Engineer: The target is bacterial large ribosomal subunit protein uL29: METKELRDMSADDLRNKRDALREEIAHLKLKKATSRLENPMSLKATKRDLARLETILREKTAAPK

The starting antibody Fv, numbered sequentially along its heavy (H:) and light (L:) chains, is: VH: QVQLVQSGAEVKKPGSSVKVSCKASGGSYRNLGISWVRQAPGQGLEWMGWILLSNGKTNYAQKFQGRVIITADESSNTAYMELNSLKSEDTAVYYCAKQLIFELPYYGPIIPTPMDIWGQGTMVTVSS VL: DIVLTQTPLSLPVSLGDQASISCRSSQSLVSSNGNNKLHWYLQKPGQSPKLLIYKASRQRSGVPDRFSGSGSGTDFTLKISRVEAEDLGVYFCSQNLRPNSQTFGAGTKLELK

Predicted structure:
């Protein structure tokens, strides 16, 4: 996930993507809990993507007073 | 901000085809999808299908499966909707709309978002 | 297909009135992450539809605070707290729960008495 793509997205688009990443994390956690997670790095990578998105969303919504 | 500009109005005979273009400008994203929605005069809205501009993946409404072909030219950031075997009932305004479509790398479901930016509409009239 | 039923189909108002529009779904619109995949659009005469509310209650950026959405599962409501002339037009609810099927309600025409 490229930072440039995220910076080009609107705040509403980023909120929608945040929801999608949260759903992916929930799914991967379920796979891990049932020993079905084939790629152990997938959960960590998805969490990192979410953290990057949250930083950019905070920047876009921190409007000047 | 993404903007969508559609090709001009068309008058067609029954049995022919129409191909409407929708050029996206002001942004390019991996998840950028274009949906097509039509509205017959005085009627409601019908979703026809979407395409992801980055990879050409499509989904079609069951009603239009086999009659509609949605394509994209990634280099020009343009989507096309072709509707074949036109009938008078196909007379409508055809809209394209921006719709982010999430294909998540580790999770199987495709997740559509709402259609938030719409083109100006293209009137297609089918008459003999 | 998921059927969306809007009531009323026509809603005559005076400017300044509160307006309330209902959308009922034939199936639950709750996705696996708890989001209601129900959205509200306004189509003013001669214009393209514009997104007002998404995921039942989230106001799109730039939409006036007088628009609010509520509901969950199968029953949803759009409220306009004080109708202005610019709010007149046809309101559609829409669902996109699944990627291969998106549907709209028949619309509610908000018009002056």
């Amino acid at each position: 996930m490229e930072t440039k793509e995220l910076r080009d997205m609107s705040a509403d688009d980023l909120r929608n993507k945040r929801d999608a990443l949260r759903e992916e994390i929930a799914h991967l956690k379920l796979k891990k809990a049932t020993s079905r997670l084939e790629n152990p790095m997938s959960l960590k990578a998805t969490k990192r993507d979410l953290a990057r998105l949250e930083t950019i969303l905070r920047e876009k919504t921190a409007a000047p007073k | 901000q993404v903007q969508l500009v559609q090709s001009g109005a068309e008058v067609k005979k029954p049995g022919s085809s129409v191909k409407v273009s929708c050029k996206a400008s002001g942004g390019s994203y991996r998840n950028l999808g274009i949906s097509w929605v039509r509205q017959a005069p005085g009627q409601g809205l019908e979703w026809m299908g979407w395409i992801l501009l980055s990879n050409g993946k499509t989904n079609y409404a069951q009603k239009f499966q086999g009659r509609v072909i949605i394509t994209a030219d990634e280099s020009s950031n343009t989507a096309y909707m072709e509707l074949n075997s036109l009938k008078s009932e196909d007379t409508a305004v055809y809209y394209c709309a921006k719709q982010l479509i999430f294909e998540l790398p580790y999770y199987g479901p495709i997740i559509p978002t709402p259609m938030d930016i719409w083109g100006q509409g293209t009137m297609v009239t089918v008459s003999s | 297909d998921i059927v969306l039923t809007q009531t009323p189909l026509s809603l005559p108002v005076s400017l300044g009135d509160q307006a309330s529009i209902s959308c009922r779904s034939s199936q639950s619109l709750v996705s696996s992450n708890g989001n209601n995949k129900l959205h509200w659009y306004l189509q003013k005469p001669g214009q393209s539809p514009k997104l007002l509310i998404y995921k039942a209650s989230r106001q799109r950026s730039g939409v006036p605070d007088r628009f609010s959405g509520s509901g969950s599962g199968t029953d949803f409501t759009l409220k306009i707290s004080r109708v202005e002339a610019e709010d007149l037009g046809v309101y559609f609810c829409s669902q996109n729960l699944r990627p291969n099927s998106q549907t709209f309600g028949a619309g509610t025409k908000l018009e002056l008495k």

All structures and binding outcomes here are predictions, not measurements.

Would you expect tyrosine in place of H:Phe102 to destabilise the complex?

Analyst: Yes, it is likely destabilised. Either ring rests against target Asn16, Lys17 and Ala20, and tyrosine adds a hydrogen bond to the Lys17 backbone. But further along CDR-H3, H:Leu104 loses target Ala20 and H:Tyr106 loses target Glu24, so accommodating the hydroxyl may shift the loop. The starting design remains the reference.

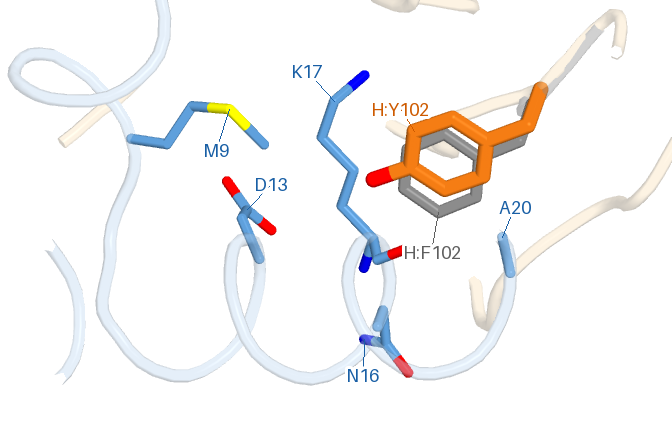
Tyrosine in place of H:Phe102 near target Asn16, Lys17 and Ala20, with the old side chain gray, the new orange and the target blue. Dashes in these pictures mark polar contacts in a single prediction; the discussion ignores those that don't recur across predictions.

Engineer: Consider asparagine in place of H:Arg30 and phenylalanine in place of L:Ser32. Do they raise, lower or preserve binding?

Analyst: They roughly preserve predicted binding. Asparagine trades a salt bridge to target Glu5 for a hydrogen bond. Phenylalanine lies against target Glu23, Ala26, His27 and Leu30, but the hydrogen bonds from L:Ser32 and L:Asn33 to Glu23 disappear. Gains and losses may cancel, and neither mutation is kept.

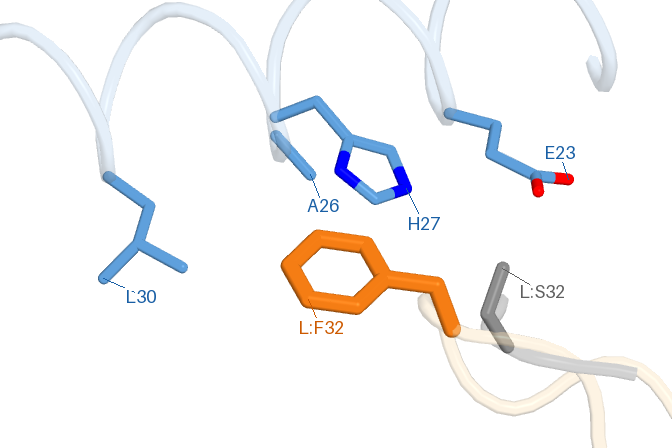
Phenylalanine in place of L:Ser32, with target Glu23, Ala26, His27 and Leu30.

Engineer: Threonine in place of H:Ser28: keep or toss, binding-wise?

Analyst: Either, as predicted binding is about the same. This CDR-H1 serine only grazes target Asp8, and threonine makes no lasting contact, so little seems to be at stake. The reference retains serine.

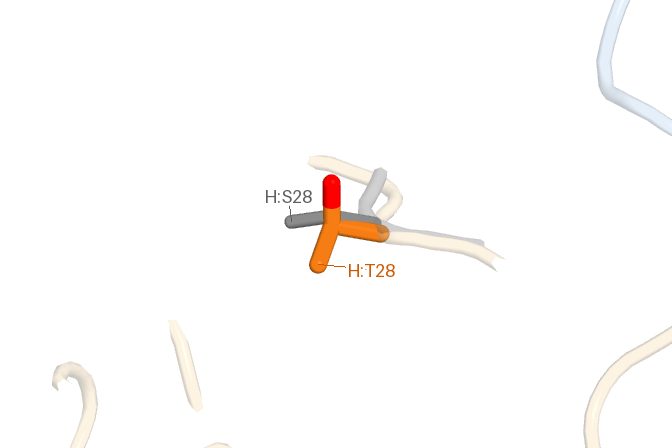
Threonine in place of H:Ser28, with no target residue close enough to show.

Engineer: Would you expect aspartate in place of H:Asn31 and glutamine in place of H:Glu103 to destabilise the complex?

Analyst: No, it is likely stabilised, and this design becomes the reference. Aspartate turns a hydrogen bond with target Lys17 into a salt bridge. Neither residue at H:103 touches the target steadily, though shedding a negative charge may suit this acidic surface. H:Leu104 gains target Leu21, while L:Asn33 loses its hydrogen bond to target Glu23. Either mutation could be responsible.

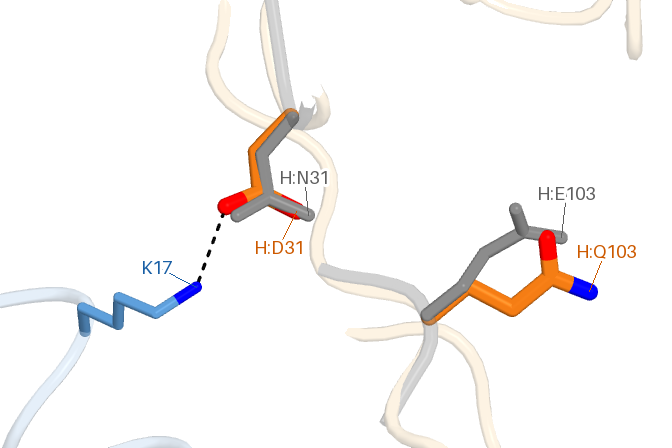
Aspartate in place of H:Asn31 and glutamine in place of H:Glu103, with target Lys17.

Engineer: Consider leucine in place of H:Tyr107 and histidine in place of L:Arg58. Does binding rise, fall or hold?

Analyst: It is predicted to fall sharply. The CDR-H3 tyrosine spans Glu23, Glu24 and His27 on a target helix, with its backbone hydrogen-bonded to Glu24. Leucine reaches only His27. In CDR-L2, histidine gives up the salt bridge to target Asp19, and L:Lys55 loses its bond to target Asn16. Both sites may contribute.

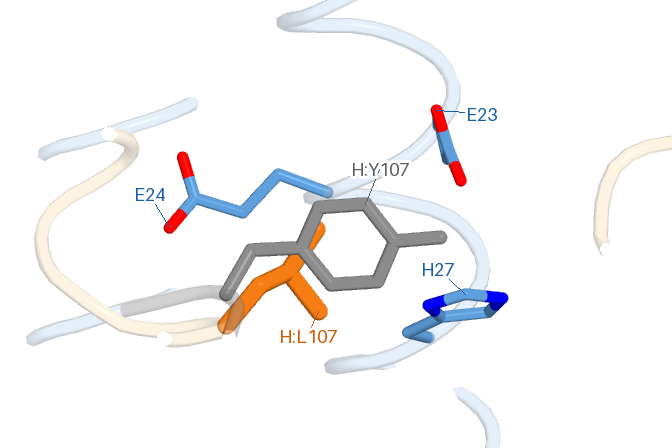
Leucine in place of H:Tyr107, with target Glu23, Glu24 and His27.

Engineer: Phenylalanine in place of H:Tyr107 and leucine in place of H:Ile111: keep or toss?

Analyst: Toss; predicted binding worsens. Phenylalanine retains tyrosine's contacts, while leucine holds target Ala20 but no longer reaches Glu23. The cost could come from leucine's different branching or the ring's missing hydroxyl.

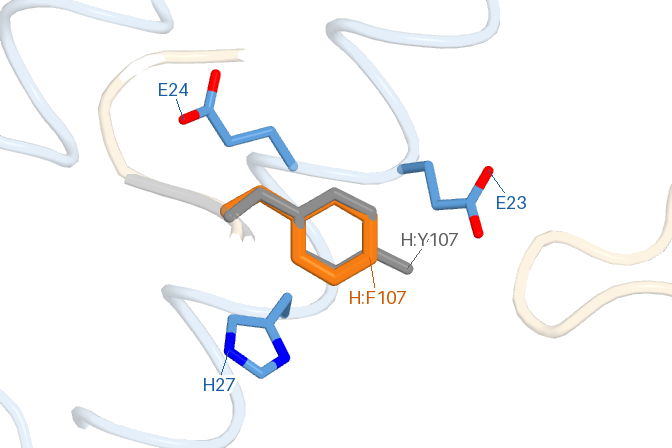
Phenylalanine in place of H:Tyr107, with target Glu23, Glu24 and His27.

Engineer: Would you expect leucine in place of L:Ser32 to destabilise the complex?

Analyst: Yes, it is likely destabilised. This CDR-L1 position exchanges a hydrogen bond to target Glu23 for contact with His27, and H:Tyr107 stops packing against target Glu23, Glu24 and His27. Leucine may dislodge that ring. Bulk alone seems an insufficient explanation, since the design with phenylalanine at L:32 holds level.

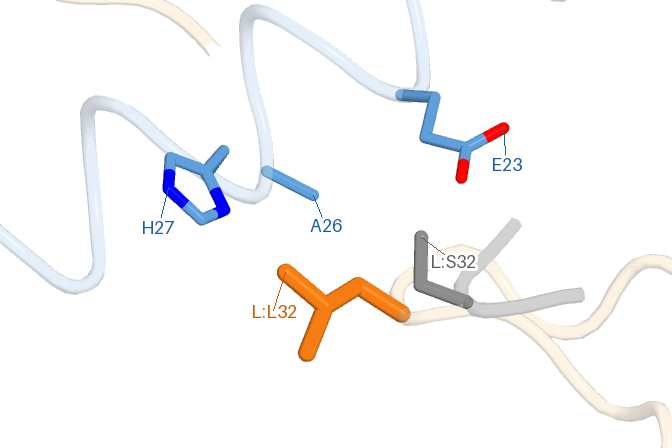
Leucine in place of L:Ser32, with target Glu23, Ala26 and His27.

Engineer: Consider histidine in place of H:Tyr107 and valine in place of H:Ile111. Do they raise, lower or preserve binding?

Analyst: They greatly lower predicted binding. Histidine keeps none of tyrosine's contacts, and valine merely brushes target Glu23, where isoleucine covers both it and Ala20. H:Pro105 gains target Glu24, but H:Tyr106 loses it. Shrinking both side chains may leave the loop poorly seated.

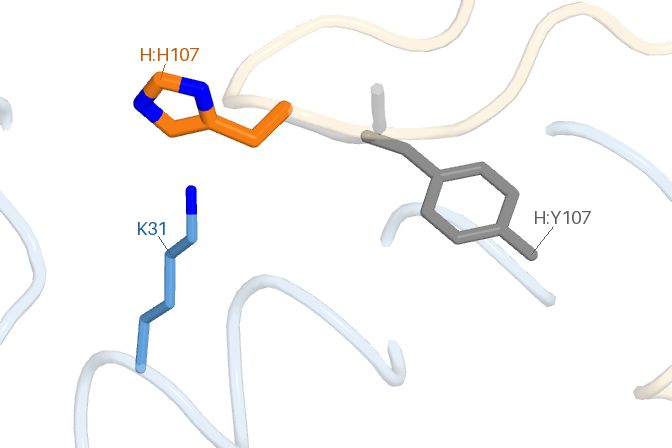
Histidine in place of H:Tyr107, with target Lys31 and the old binder overlaid on the new pose.

Engineer: Glutamate in place of H:Asp31 and serine in place of H:Asp116: keep or toss?

Analyst: Toss; modelled binding worsens. Glutamate still pairs with target Lys17, but the longer acid also sits near the like charge of Glu5. Serine removes a similar close approach between H:Asp116 and target Asp13, leaving only faint contact. Any relief there is apparently outweighed.

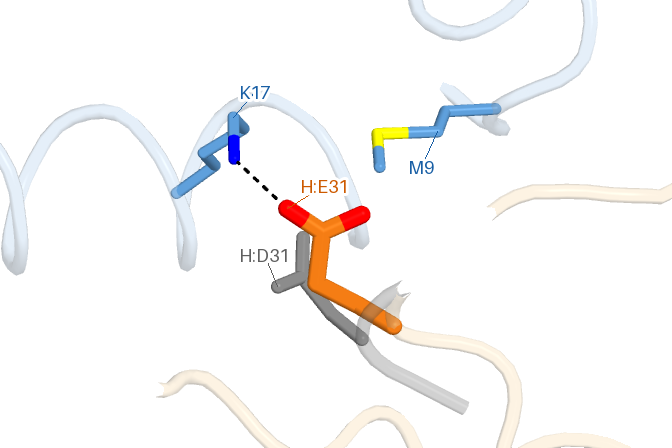
Glutamate in place of H:Asp31, with target Met9 and Lys17.

Engineer: Would tryptophan in place of H:Tyr29 and glutamate in place of H:Tyr107 destabilise the complex?

Analyst: Yes, it is likely destabilised. Tryptophan keeps target Glu5 and adds Asp8 and Met9, but forfeits a hydrogen bond to Asp13. Glutamate leaves target Glu23, Glu24 and His27, plausibly repelled by the acids, and just skims Lys31. H:Tyr106 also lets go of target Glu24. Tryptophan's own effect remains unknown.

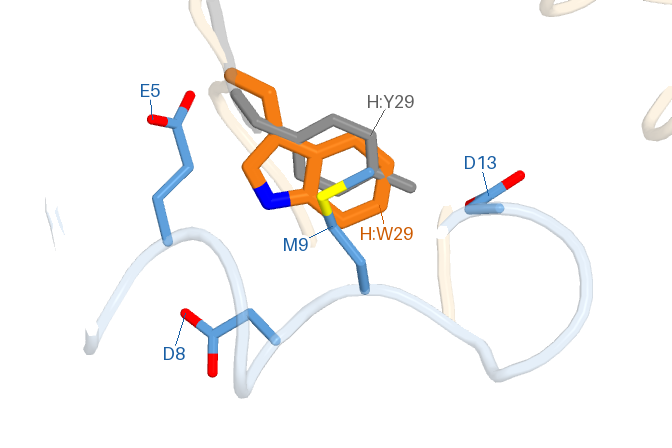
Tryptophan in place of H:Tyr29, with target Glu5, Asp8, Met9 and Asp13.

Engineer: Consider arginine in place of H:Pro105 and histidine in place of L:Asn33. Does binding rise, fall or hold?

Analyst: It is predicted to fall. Arginine forms a salt bridge with target Glu24, which proline hardly reaches, but also nears the target's positive Lys31. H:Tyr106 loses target Glu24 and Leu28, perhaps because the loop needs proline's rigidity. Histidine stays against target Glu23 but lacks asparagine's hydrogen bond to the Asp19 backbone.

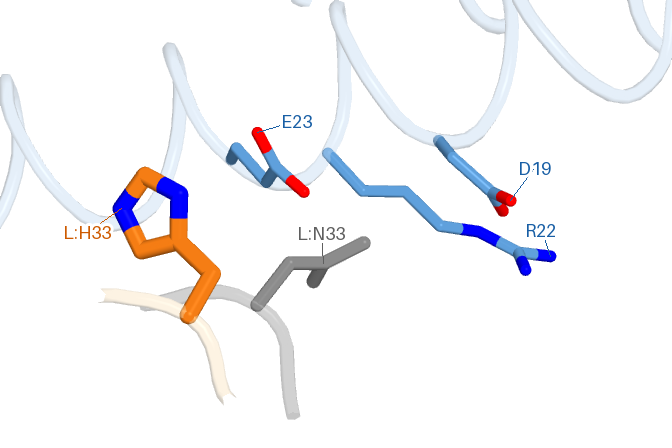
Histidine in place of L:Asn33, with target Asp19, Arg22 and Glu23.

Engineer: Glycine in place of H:Tyr107 and aspartate in place of L:Tyr54: keep or toss?

Analyst: Toss; computed binding worsens. Glycine offers only a backbone hydrogen bond to target His27, and H:Leu104 loses target Ala20 and Leu21. Framework residue L:Tyr54 touches and hydrogen-bonds to target Asp12, whereas the like-charged aspartate does neither. New bonds from L:Arg58 to target Asn16 and L:Arg60 to target Asp12 apparently cannot compensate.

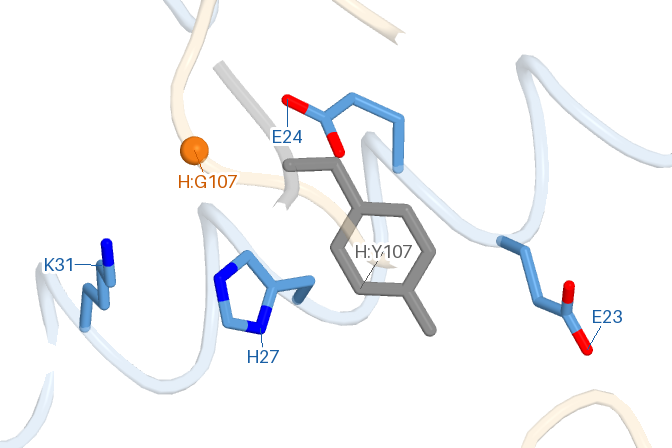
Glycine in place of H:Tyr107, with target Glu23, Glu24, His27 and Lys31.

Engineer: Would you expect asparagine in place of H:Asp31 and phenylalanine in place of H:Tyr107 to destabilise the complex?

Analyst: Yes, it is likely destabilised. The salt bridge to target Lys17 reverts to a hydrogen bond, phenylalanine here retains only target His27, and L:Asn33 loses its bond to the target Asp19 backbone. Both designs with H:Phe107 fare worse, which suggests a role for the hydroxyl, although each carries a second mutation.

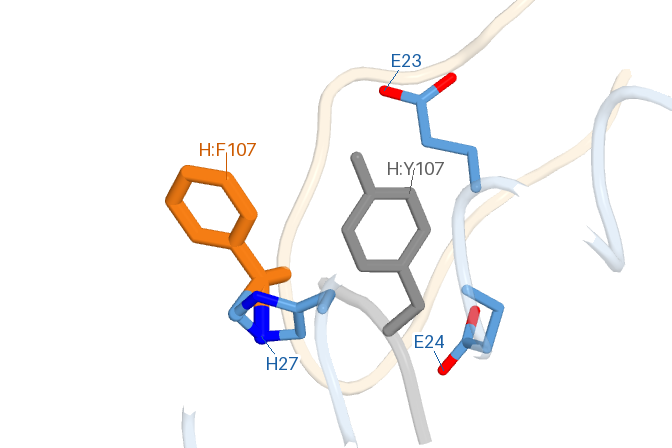
Phenylalanine in place of H:Tyr107, shown with target Glu23, Glu24 and His27.

Engineer: Consider leucine in place of H:Tyr106 and glycine in place of H:Asp116. Do they raise, lower or preserve binding?

Analyst: They lower predicted binding severely. H:Tyr106 nestles against target Glu24, Leu28 and Ser42, with its backbone bonded to Glu24. Leucine keeps none of this, and neighbouring H:Tyr107 loses its packing too. Glycine removes the like charge near target Asp13 but may loosen the base of CDR-H3.

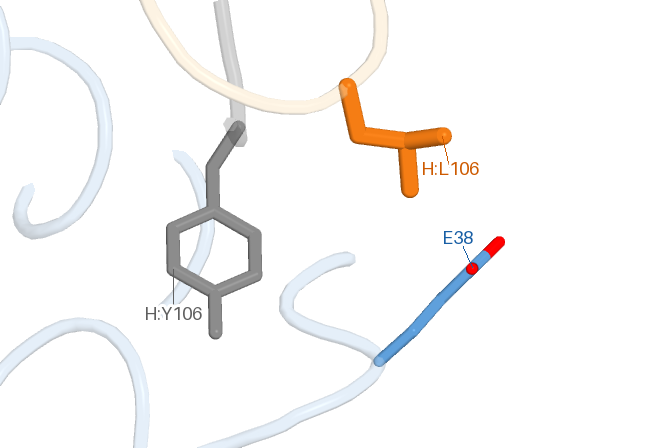
Leucine in place of H:Tyr106, with target Glu38 and the old binder overlaid on the new pose.

Engineer: Arginine in place of H:Tyr107 and glycine in place of L:Ser32: keep or toss?

Analyst: Toss; binding is expected to worsen. Despite the acids around tyrosine's site, arginine finds no steady partner. Glycine lacks serine's hydrogen bond to target Glu23, and H:Tyr106 loses target Glu24. Opposite charge seems no substitute for the ring's fit.

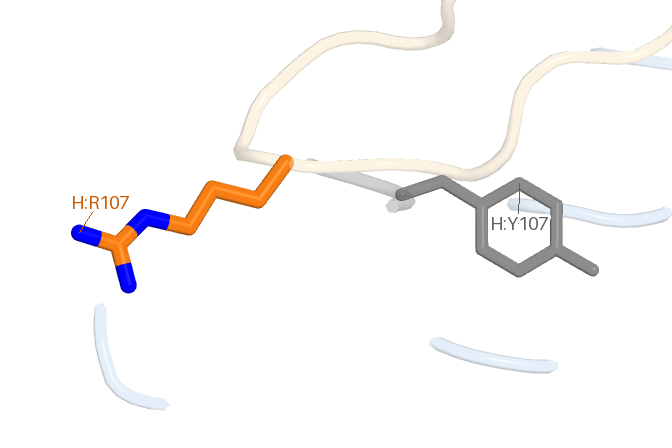
Arginine in place of H:Tyr107, with the old binder overlaid on the new pose and no target residue close enough to show.

Engineer: Would you expect tyrosine in place of L:Arg60 to destabilise the complex?

Analyst: No, stability likely stays about the same. Tyrosine settles against target Asp12, which the CDR-L2 arginine only grazes, but the added contact brings no evident benefit. The reference is unchanged.

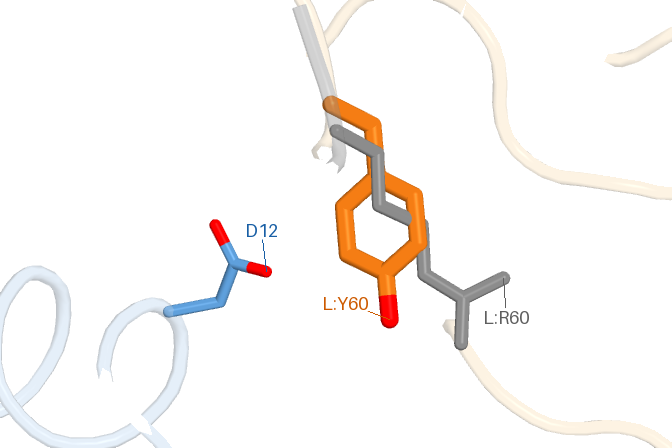
Tyrosine in place of L:Arg60, with target Asp12.

Engineer: Consider leucine in place of L:Asn35. Does it raise, lower or preserve binding?

Analyst: It raises predicted binding and joins the reference. The CDR-L1 asparagine scarcely meets target Asp19, while leucine packs against it, and L:Tyr54 gains contact with target Asn16. Closer packing plausibly outweighs the loss of L:Asn33's hydrogen bond to the Asp19 backbone.

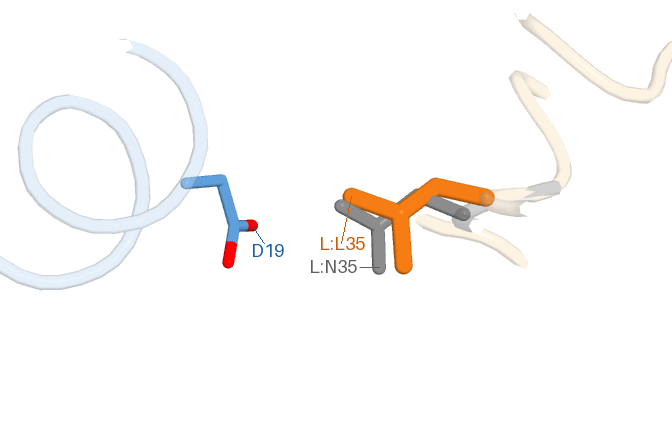
Leucine in place of L:Asn35, with target Asp19.

Engineer: Serine in place of H:Arg30 and serine in place of H:Thr113: keep or toss?

Analyst: Keep both; predicted binding improves. In the reference, H:Arg30 bonds to target Glu5 only through its backbone. Serine retains that bond and adds one from its side chain. H:Ser113 touches target Asn16 just as threonine does. H:Ile111 gains target Glu23, while H:Leu104 loses target Leu21 and H:Tyr107 its backbone bond to target Glu24. The extra Glu5 bond may help, but neither mutation is tested alone.

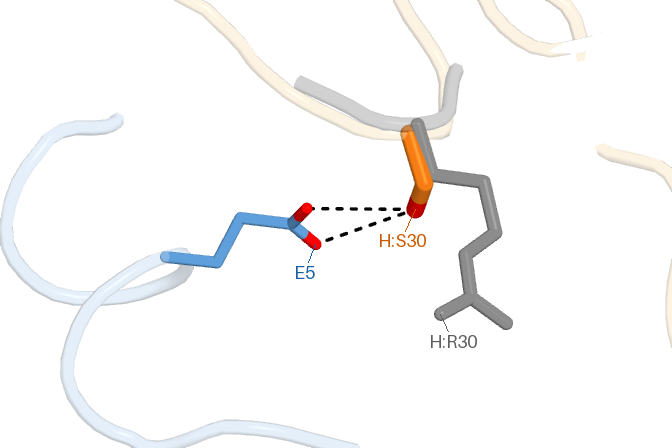
Serine in place of H:Arg30, with target Glu5.

Engineer: Which design is best overall?

Analyst: This latest one, carrying H:Ser30, H:Asp31, H:Gln103, H:Ser113 and L:Leu35. It is predicted to bind far better than the start, and its interface is modelled with confidence.

Its sequence is: VH: QVQLVQSGAEVKKPGSSVKVSCKASGGSYSDLGISWVRQAPGQGLEWMGWILLSNGKTNYAQKFQGRVIITADESSNTAYMELNSLKSEDTAVYYCAKQLIFQLPYYGPIIPSPMDIWGQGTMVTVSS VL: DIVLTQTPLSLPVSLGDQASISCRSSQSLVSSNGLNKLHWYLQKPGQSPKLLIYKASRQRSGVPDRFSGSGSGTDFTLKISRVEAEDLGVYFCSQNLRPNSQTFGAGTKLELK

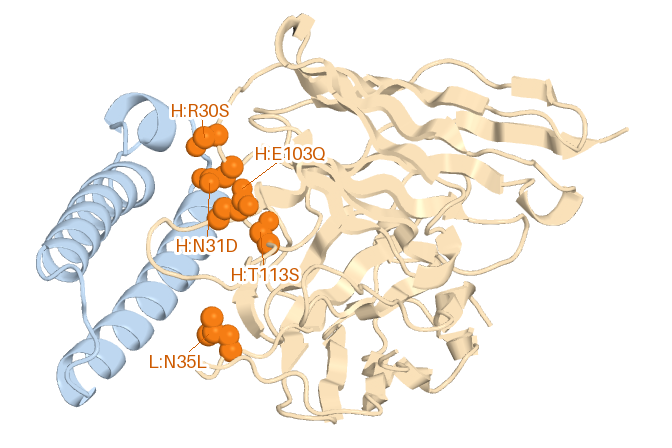
The whole final complex, with the target pale blue, the binder pale orange and side chains that differ from the start as orange spheres.

Engineer: What does this target want from a binder?

Analyst: The predictions favor an aromatic and hydrophobic CDR-H3 lying along the target helix from Asn16 to Leu28, through H:Phe102, H:Leu104, H:Tyr106, H:Tyr107 and H:Ile111. Around it they favor matched charges: H:Asp31 with target Lys17, H:Lys98 with target Asp13, and L:Lys55 and L:Arg58 with target Asp19, where nonpolar L:Leu35 also packs. Hydroxyls suit the other acids, with H:Ser30 at target Glu5, L:Ser32 at target Glu23, and L:Tyr54 and L:Ser61 at target Asp12.

They disfavor tyrosine at H:102 and leucine at L:32. Every design replacing H:Pro105, H:Tyr106 or H:Tyr107 also fares worse, though always with a second mutation present. Above all, they argue against gaining a local contact at the cost of unseating those two tyrosines.